# A minibinder against a DnaB-like helicase N-terminal domain

The target is a DnaB-like helicase N-terminal domain-containing protein from Caballeronia, possibly a single domain of it: MNFESDRFTQAEQRVLACLLQDTRALLRCPNLMPNDFRHGLHGSIFATIRALEKEGQPVNVPSVHAYLCKWWRLTDAGIAAYLQALGAIPVRPPREIGHFAAVMRNGKWT

The starting design is a 71-residue minibinder: MSLRERIVKIGRDYVKKHGLDKKVKSQKSFEKLKDELAKHLRKEIPEKLASKEELRNFAQVILFVAKVESQ

The predicted pose of the binder on its target:
């Protein structure tokens, strides 16, 4: 999984990092929707996080990966490794997620 | 209504009308139905407004969300 290092992609990655590290950060971006993400994989990860939170389940790299695999068999270790890398991005979830959400939503789709 | 909201509405309406979320049984069927949804979006959204690749990304998320919510 190789994404460009543009500011919009980096903001998407940091939103997901915040949520993987502290699901309560979701309360700081109540208007963010899965289709706000430019990348389909990122949108799918976000939808998974929302679903796990709604079901009262833990939100972490293993649970998100298992949920994504539920609908098709994702035997590619690349997705698991990518999720691990996202979860390791240094962020301050409640303080920074709103900024990153605003950055990623800026532009043509809003 | 924003362009994003318009694309999402068109896609969601198609998924509901044709039951695409209920037809997803595997990765193979997900990819096939995603392509079907993307084709529908390309008929409804002029290419100058959203590229084929952008509409494929919309289709992926719309179908995935619909499948998750049908649980």
């Amino acid at each position: 999984m190789n994404f460009e290092s543009d500011r919009f992609t980096q903001a998407e990655q940091r939103v997901l990092a915040c949520l993987l590290q502290d699901t309560r950060a979701l309360l700081r971006c109540p208007n963010l929707m899965p289709n706000d993400f430019r990348h389909g994989l990122h949108g799918s990860i976000f939808a998974t996080i929302r679903a796990l939170e709604k079901e009262g389940q833990p939100v972490n790299v293993p649970s998100v990966h298992a949920y994504l695999c539920k609908w098709w068999r994702l035997t590619d270790a690349g997705i698991a490794a990518y999720l691990q890398a996202l979860g390791a991005i240094p962020v301050r979830p409640p303080r920074e997620i709103g900024h990153f959400a605003a950055v990623m939503r800026n532009g043509k789709w809003t | 209504m924003s362009l994003r909201e318009r694309i999402v509405k068109i896609g969601r309406d198609y998924v509901k009308k044709h039951g695409l979320d209920k037809k997803v049984k595997s990765q193979k069927s997900f990819e096939k139905l995603k392509d079907e949804l993307a084709k529908h979006l390309r008929k409804e959204i002029p290419e100058k407004l959203a590229s084929k690749e952008e509409l494929r990304n919309f289709a992926q998320v719309i179908l995935f969300v619909a499948k998750v919510e049908s649980q």

The binder's helix 3 lies across a largely helical target surface, running from P34, N35 and G40 past S44 and A47 to Y67, L68, W71 and W72. Binder helix 2 also reaches the target's W72. At the other end of the site, binder helix 1, a loop and the start of helix 3 gather around the target's W109, near the charged target residues D36 and K108.

All structures and outcomes here come from computer prediction, not from measurement. Each variant is made from the running best and compared with it.

## Helix 3 and outlying positions

The first variant changes E to R at position 54, where the binder's glutamate forms a salt bridge with target K108 and packs against W109. The predicted effect is negative. The arginine still touches W109, but it loses the salt bridge and lies against the target's R38, while binder R4 comes close to target R105. Repulsion between positive charges is a likely cause.

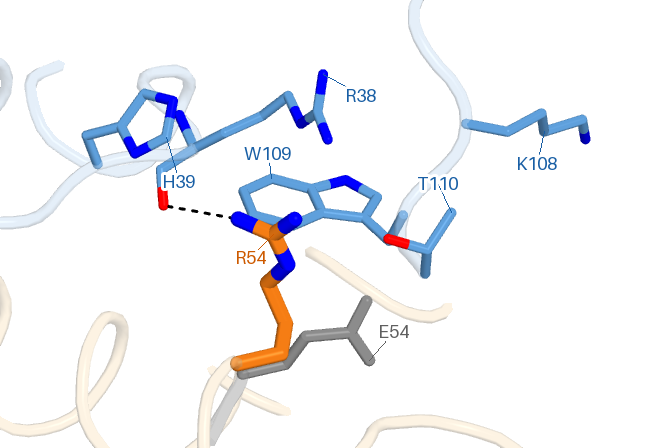
E to R at position 54 near target R38, K108 and W109, with the old side chain in gray, the new one in orange and target residues in blue. Dashes in these pictures mark polar contacts in a single prediction; the text goes by what most predictions agree on, which may be fewer bonds.

The next replacement is Q to H at position 60, whose glutamine rests on target G40. It is predicted to strengthen binding, and the variant becomes the running best. The histidine keeps the G40 contact and adds a hydrogen bond to target S44. Its ring probably suits a spot where a glycine leaves the backbone exposed and a hydroxyl lies one helical turn away.

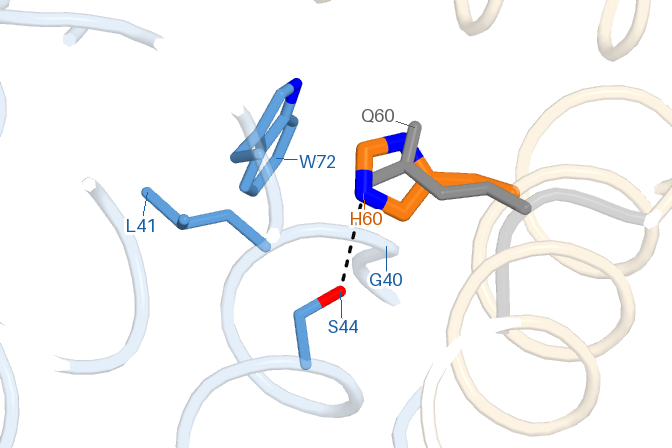
Q to H at position 60, with target G40, L41, S44 and W72.

Two replacements follow together, E to K at position 47 and V to T at position 61. Binder E47 is a loop residue with no persistent target contact, whereas V61 sits against target P34, N35, G40 and G43. The calculation favors the pair, and both are carried forward. K47 also stays clear of the target. T61 retains the contacts with P34, N35 and G43 but not G40, and binder N57 loses a hydrogen bond to the backbone of target R38. Threonine offers valine's branched shape with more polarity, which may suit this spot, but the contacts show no obvious gain and neither replacement can be credited alone.

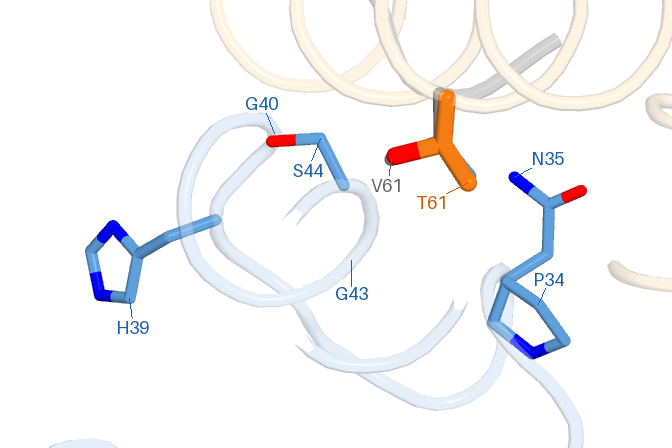
V to T at position 61, with target P34, N35, G40 and G43.

Another variant changes H to N at position 18, a helix 1 residue with no lasting contact with the target. Predicted binding is essentially unchanged, so the running best stands. The asparagine is likewise away from the interface.

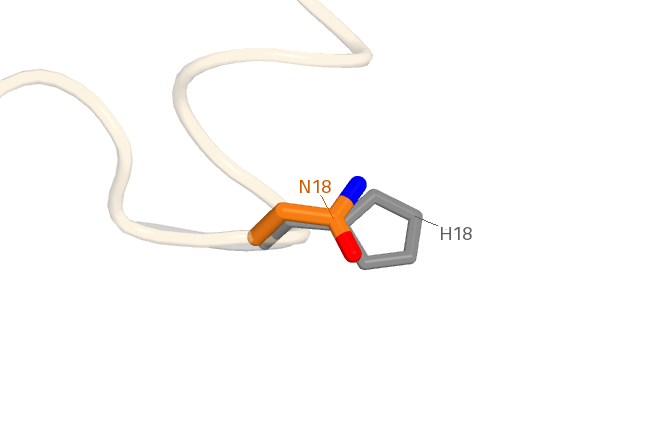
H to N at position 18, with no target residue near enough to be drawn.

## Helix 1 and the two ends of the site

In helix 1, R to K at position 4 is combined with I to L at position 7. Binder R4 forms a salt bridge with target D36, hydrogen-bonds to the backbone of N35 and touches W109, which binder I7 also contacts. The predicted effect is positive, and this variant takes over as the running best.

K4 keeps the salt bridge and makes a backbone-to-backbone hydrogen bond with target W109, while L7 packs on the tryptophan. Binder I45 and L49 now engage W109 too, and the backbone of binder F58 bonds to target N35, although binder E54 and N57 lose contact with target W109 and R38, respectively. The pair seems to seat the tryptophan better, with the share of each replacement unknown.

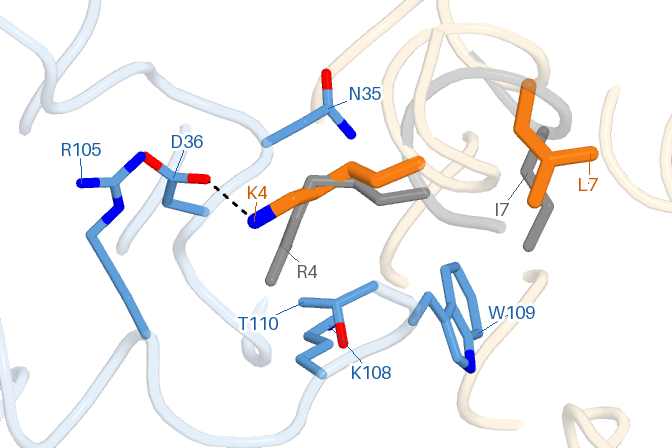
R to K at position 4 and I to L at position 7, with target N35, D36, K108 and W109.

At the far end of helix 3, a variant changes F to L at position 64 and V to P at position 68. Binder F64 nestles among target S44, A47, L68, W71 and W72, and V68 touches target Y67. The calculation strongly disfavors the combination and finds no reliable binding arrangement. Leucine may fill the aromatic ring's space poorly, and proline may disrupt the helix.

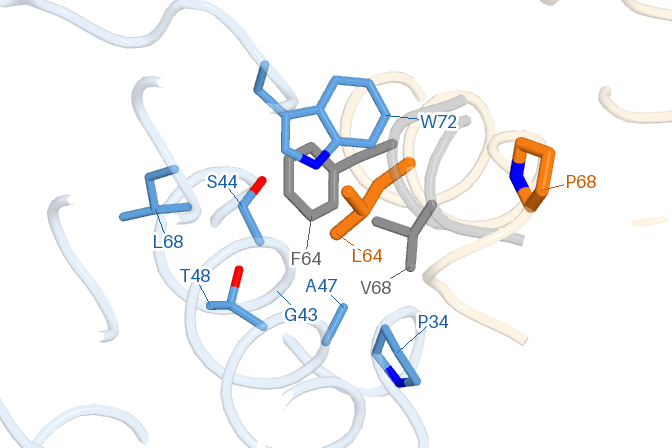
F to L at position 64 and V to P at position 68, with target S44, A47, L68 and W72.

The following variant has L to Q at position 3 and L to D at position 49. Binder L3 only grazes target W109, and L49 hydrogen-bonds to it through the backbone. The predicted effect is neutral, and neither replacement is kept. Q3 remains marginal, while D49 makes backbone hydrogen bonds to target K108 and W109. Such bonds need no particular side chain, which may explain the tolerance.

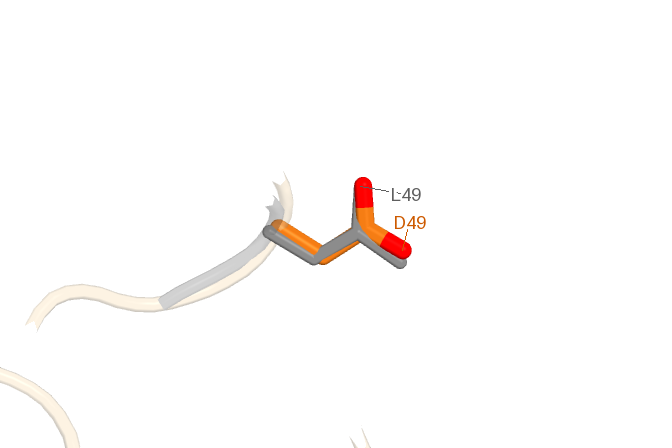
L to D at position 49, with no target residue close enough to appear.

Next, K to E at position 4 accompanies K to Y at position 67. Binder K4 pairs with target D36 and bonds to the W109 backbone, and K67 lies against target W71. The variant is predicted to weaken binding sharply, and its placement on the target is uncertain. A glutamate facing D36 would turn attraction into repulsion, though the tyrosine may also contribute.

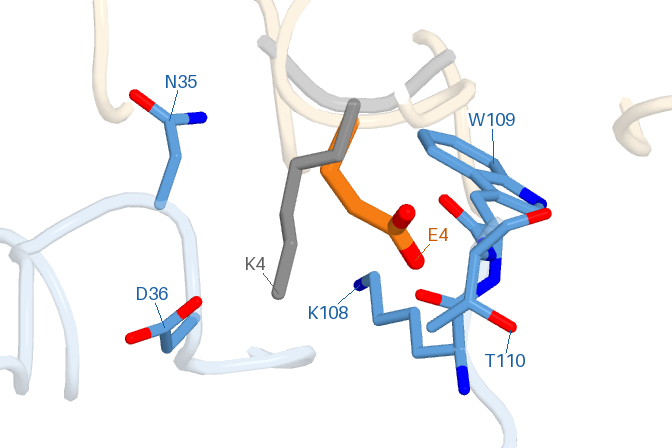
K to E at position 4, with the variant laid onto the earlier design's pose near target N35, D36 and W109.

## The target-facing side of helix 3

F to L at position 64 returns, now with V to I at position 65. The binder's phenylalanine occupies the hollow beside target W71 and W72, and its valine touches target P34. The predicted effect is strongly negative, with no dependable model of the complex. This second result with L64, without any proline, casts suspicion on the loss of the ring, although I65 could also crowd P34.

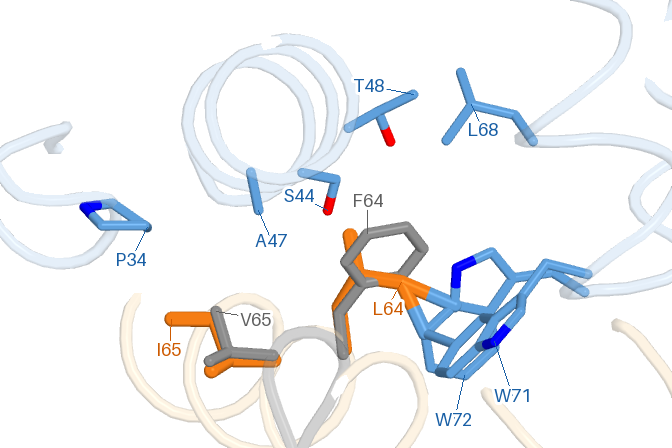
F to L at position 64 and V to I at position 65, with target P34, S44, A47, W71 and W72.

Another pair is L to I at position 7 and N to S at position 57. Binder L7 contacts target W109, while N57 lies on target H39 and G40 and hydrogen-bonds to the G40 backbone. This variant is heavily disfavored by the calculation. The shorter S57 bonds to the backbone of target R38 instead. I7 still touches W109, but binder K4 and L49 lose their hydrogen bonds to it and I45 loses contact, while E54 regains it. This reverses much of the rearrangement that arrived with K4 and L7, suggesting a role for the leucine without separating it from position 57.

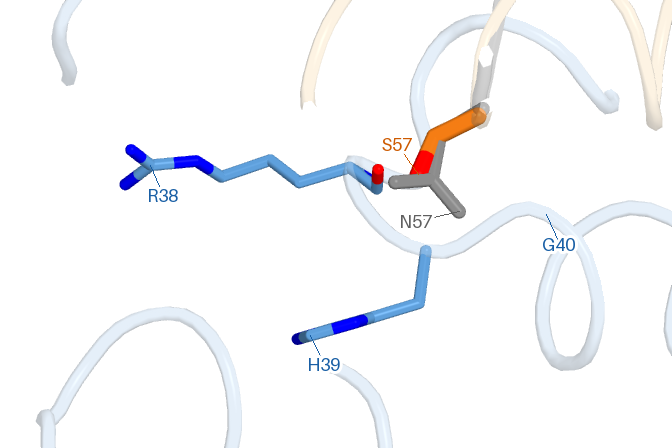
N to S at position 57, with target R38, H39 and G40.

A single replacement, F to E at position 64, addresses the ring that packs between target A47, L68 and the neighboring tryptophans. Predicted binding falls steeply, and no credible pose emerges. Here the effect belongs to position 64 alone. A carboxylate is probably costly to bury in this mostly nonpolar hollow and cannot reproduce the ring's packing.

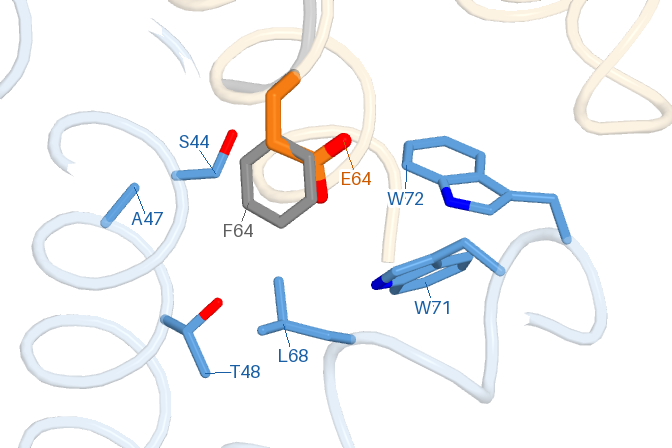
F to E at position 64, with the variant superimposed on the earlier design's pose among target A47, L68, W71 and W72.

The next variant combines H to Q at position 60 with V to L at position 65. Binder H60 hydrogen-bonds to target S44 and the G40 backbone, and V65 contacts target P34. A large weakening of binding is predicted. Q60 touches G40 but makes neither hydrogen bond, and L65 stays on P34. Binder N57 also loses its bond to G40, and target Y67 now meets binder F64 instead of V68. The loss agrees with the earlier preference for histidine, and the larger leucine may additionally shift the helix.

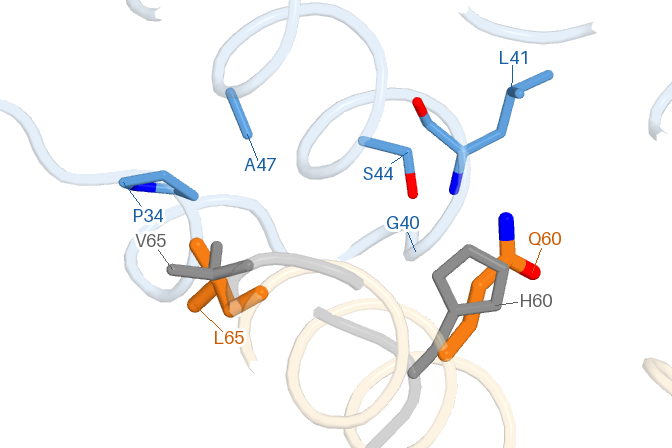
H to Q at position 60 and V to L at position 65, with target P34, G40 and S44.

F to P at position 64 is then paired with V to A at position 65, altering the binder residues that meet the target's W72 hollow and P34. The calculation strongly disfavors this variant and cannot place it with confidence. Both replacements remove nonpolar bulk, and proline probably distorts the helix as well.

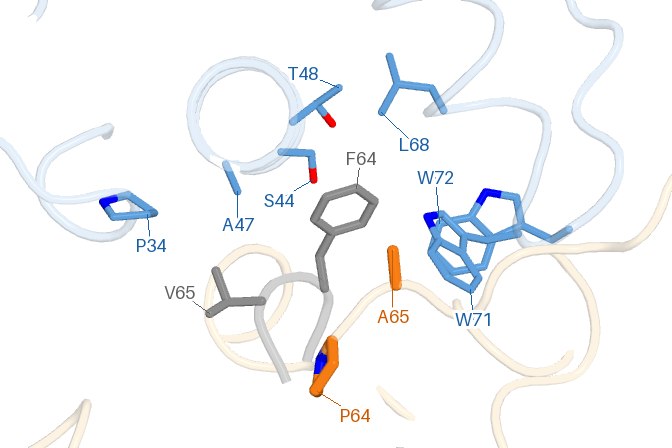
F to P at position 64 and V to A at position 65, with the variant overlaid on the earlier design's pose near target P34, A47, L68 and W72.

## Contacts around N35, W109 and W72

A further variant changes L to S at position 3 and T to S at position 61. Binder L3 brushes target W109, and T61 fits against target P34, N35 and G43. The predicted effect is large and negative. S3 makes no steady contact and S61 no longer reaches G43. Binder K4 and L49 lose their hydrogen bonds to W109, and V68 leaves target Y67. Since position 3 accepted glutamine earlier, threonine's lost methyl group is the likelier cause, though it is not tested alone.

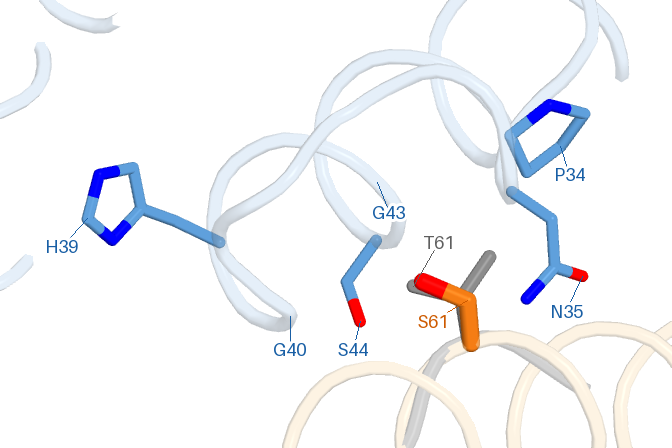
T to S at position 61, with target P34, N35, G40 and G43.

F to I at position 58 comes with Q to F at position 71. Binder F58 packs on target N35 and W109, and the terminal Q71 touches target W71. Together they are predicted to weaken binding. I58 keeps the W109 contact and a backbone hydrogen bond to N35 but no longer packs on N35, and F71 finds no lasting partner. Binder K4 trades its D36 salt bridge for a bond to the N35 backbone, and both K4 and L49 lose their bonds to W109. The phenylalanine at 58 may help organize this corner.

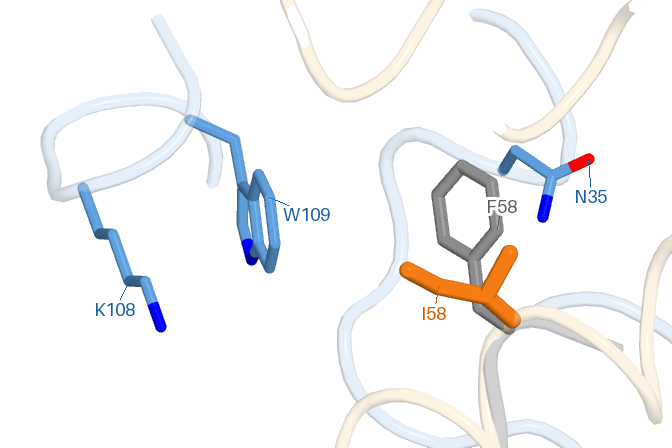
F to I at position 58, with target N35, K108 and W109.

Next come E to T at position 54 and F to Y at position 64. Binder E54 has no stable target contact in the running best, while F64 fills the hollow by target W72. The calculation shows no appreciable change, and the running best is retained. Y64 preserves the ring's contacts except with target W71 and adds a hydrogen bond to target T48, so an aromatic ring appears to suffice. T54 touches target W109, and both it and binder S51 hydrogen-bond to target T110. These gains may be offset by binder K4 losing its bonds to D36 and W109, and I45 leaving W109.

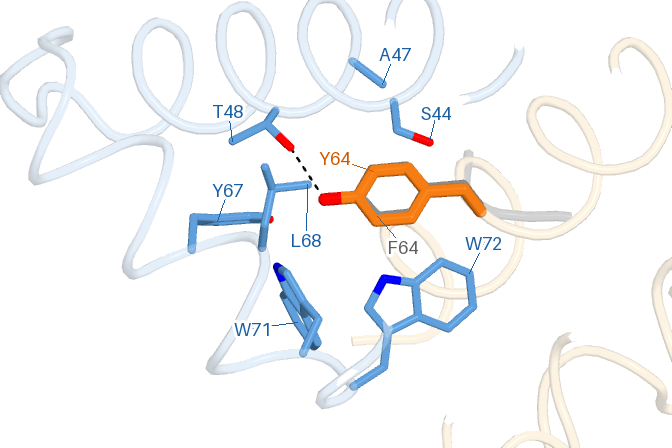
F to Y at position 64, with target S44, A47, T48, L68 and W72.

A to S at position 50 is combined with F to I at position 64. Binder A50 rests on target W109, and F64 spans the hollow from target S44 to W71. The pair is predicted to weaken binding greatly. S50 keeps its contact, but I64 reaches only S44 and W72, leaving A47, L68 and W71. Poor filling of the hollow is the likely reason, despite new contacts from binder S2 to target T110 and binder L55 to target W109.

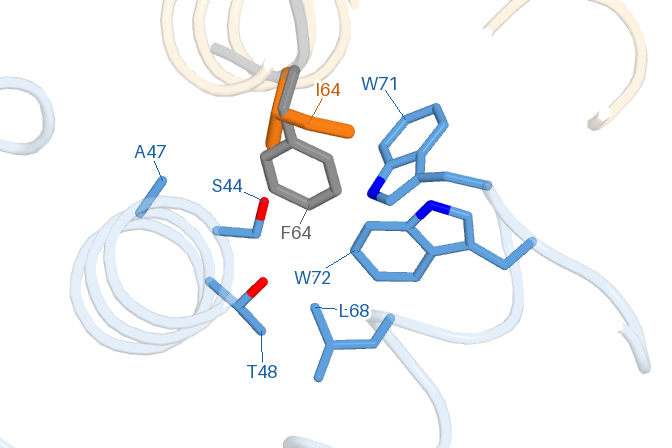
F to I at position 64, with target S44, A47, L68, W71 and W72.

## The resulting interface

The best design overall carries K4, L7, K47, H60 and T61 as its replacements: MSLKERLVKIGRDYVKKHGLDKKVKSQKSFEKLKDELAKHLRKEIPKKLASKEELRNFAHTILFVAKVESQ

The calculation favors it over the starting design by a wide margin, and its modelled interface is confident.

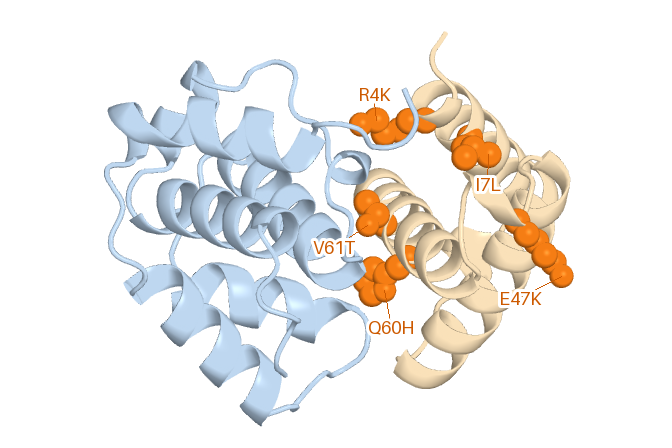
The final complex, with the target in pale blue, the binder in pale orange and the side chains that differ from the start as orange spheres.

The predictions favor an aromatic ring, F or Y, at binder position 64, in the hollow formed by target S44, A47, L68 and W72. Every variant with an aliphatic residue, proline or glutamate there is strongly disfavored. Along the same helix, they favor H60 for hydrogen bonds to target G40 and S44. Evidence from paired replacements also points to N57 against target G40, a small branched T61 against P34 and G43, and V65 on P34.

At the other end, the predictions favor a positive residue at binder position 4 facing target D36, with L7 and F58 helping to enclose target W109, though these too are changed only in pairs. Binder positions 18 and 49 appear tolerant. The changes to avoid are those that shrink the side chains at 57, 58, 61 or 64, put proline in helix 3, or set like charges together, as with arginine at 54 or, probably, glutamate at 4.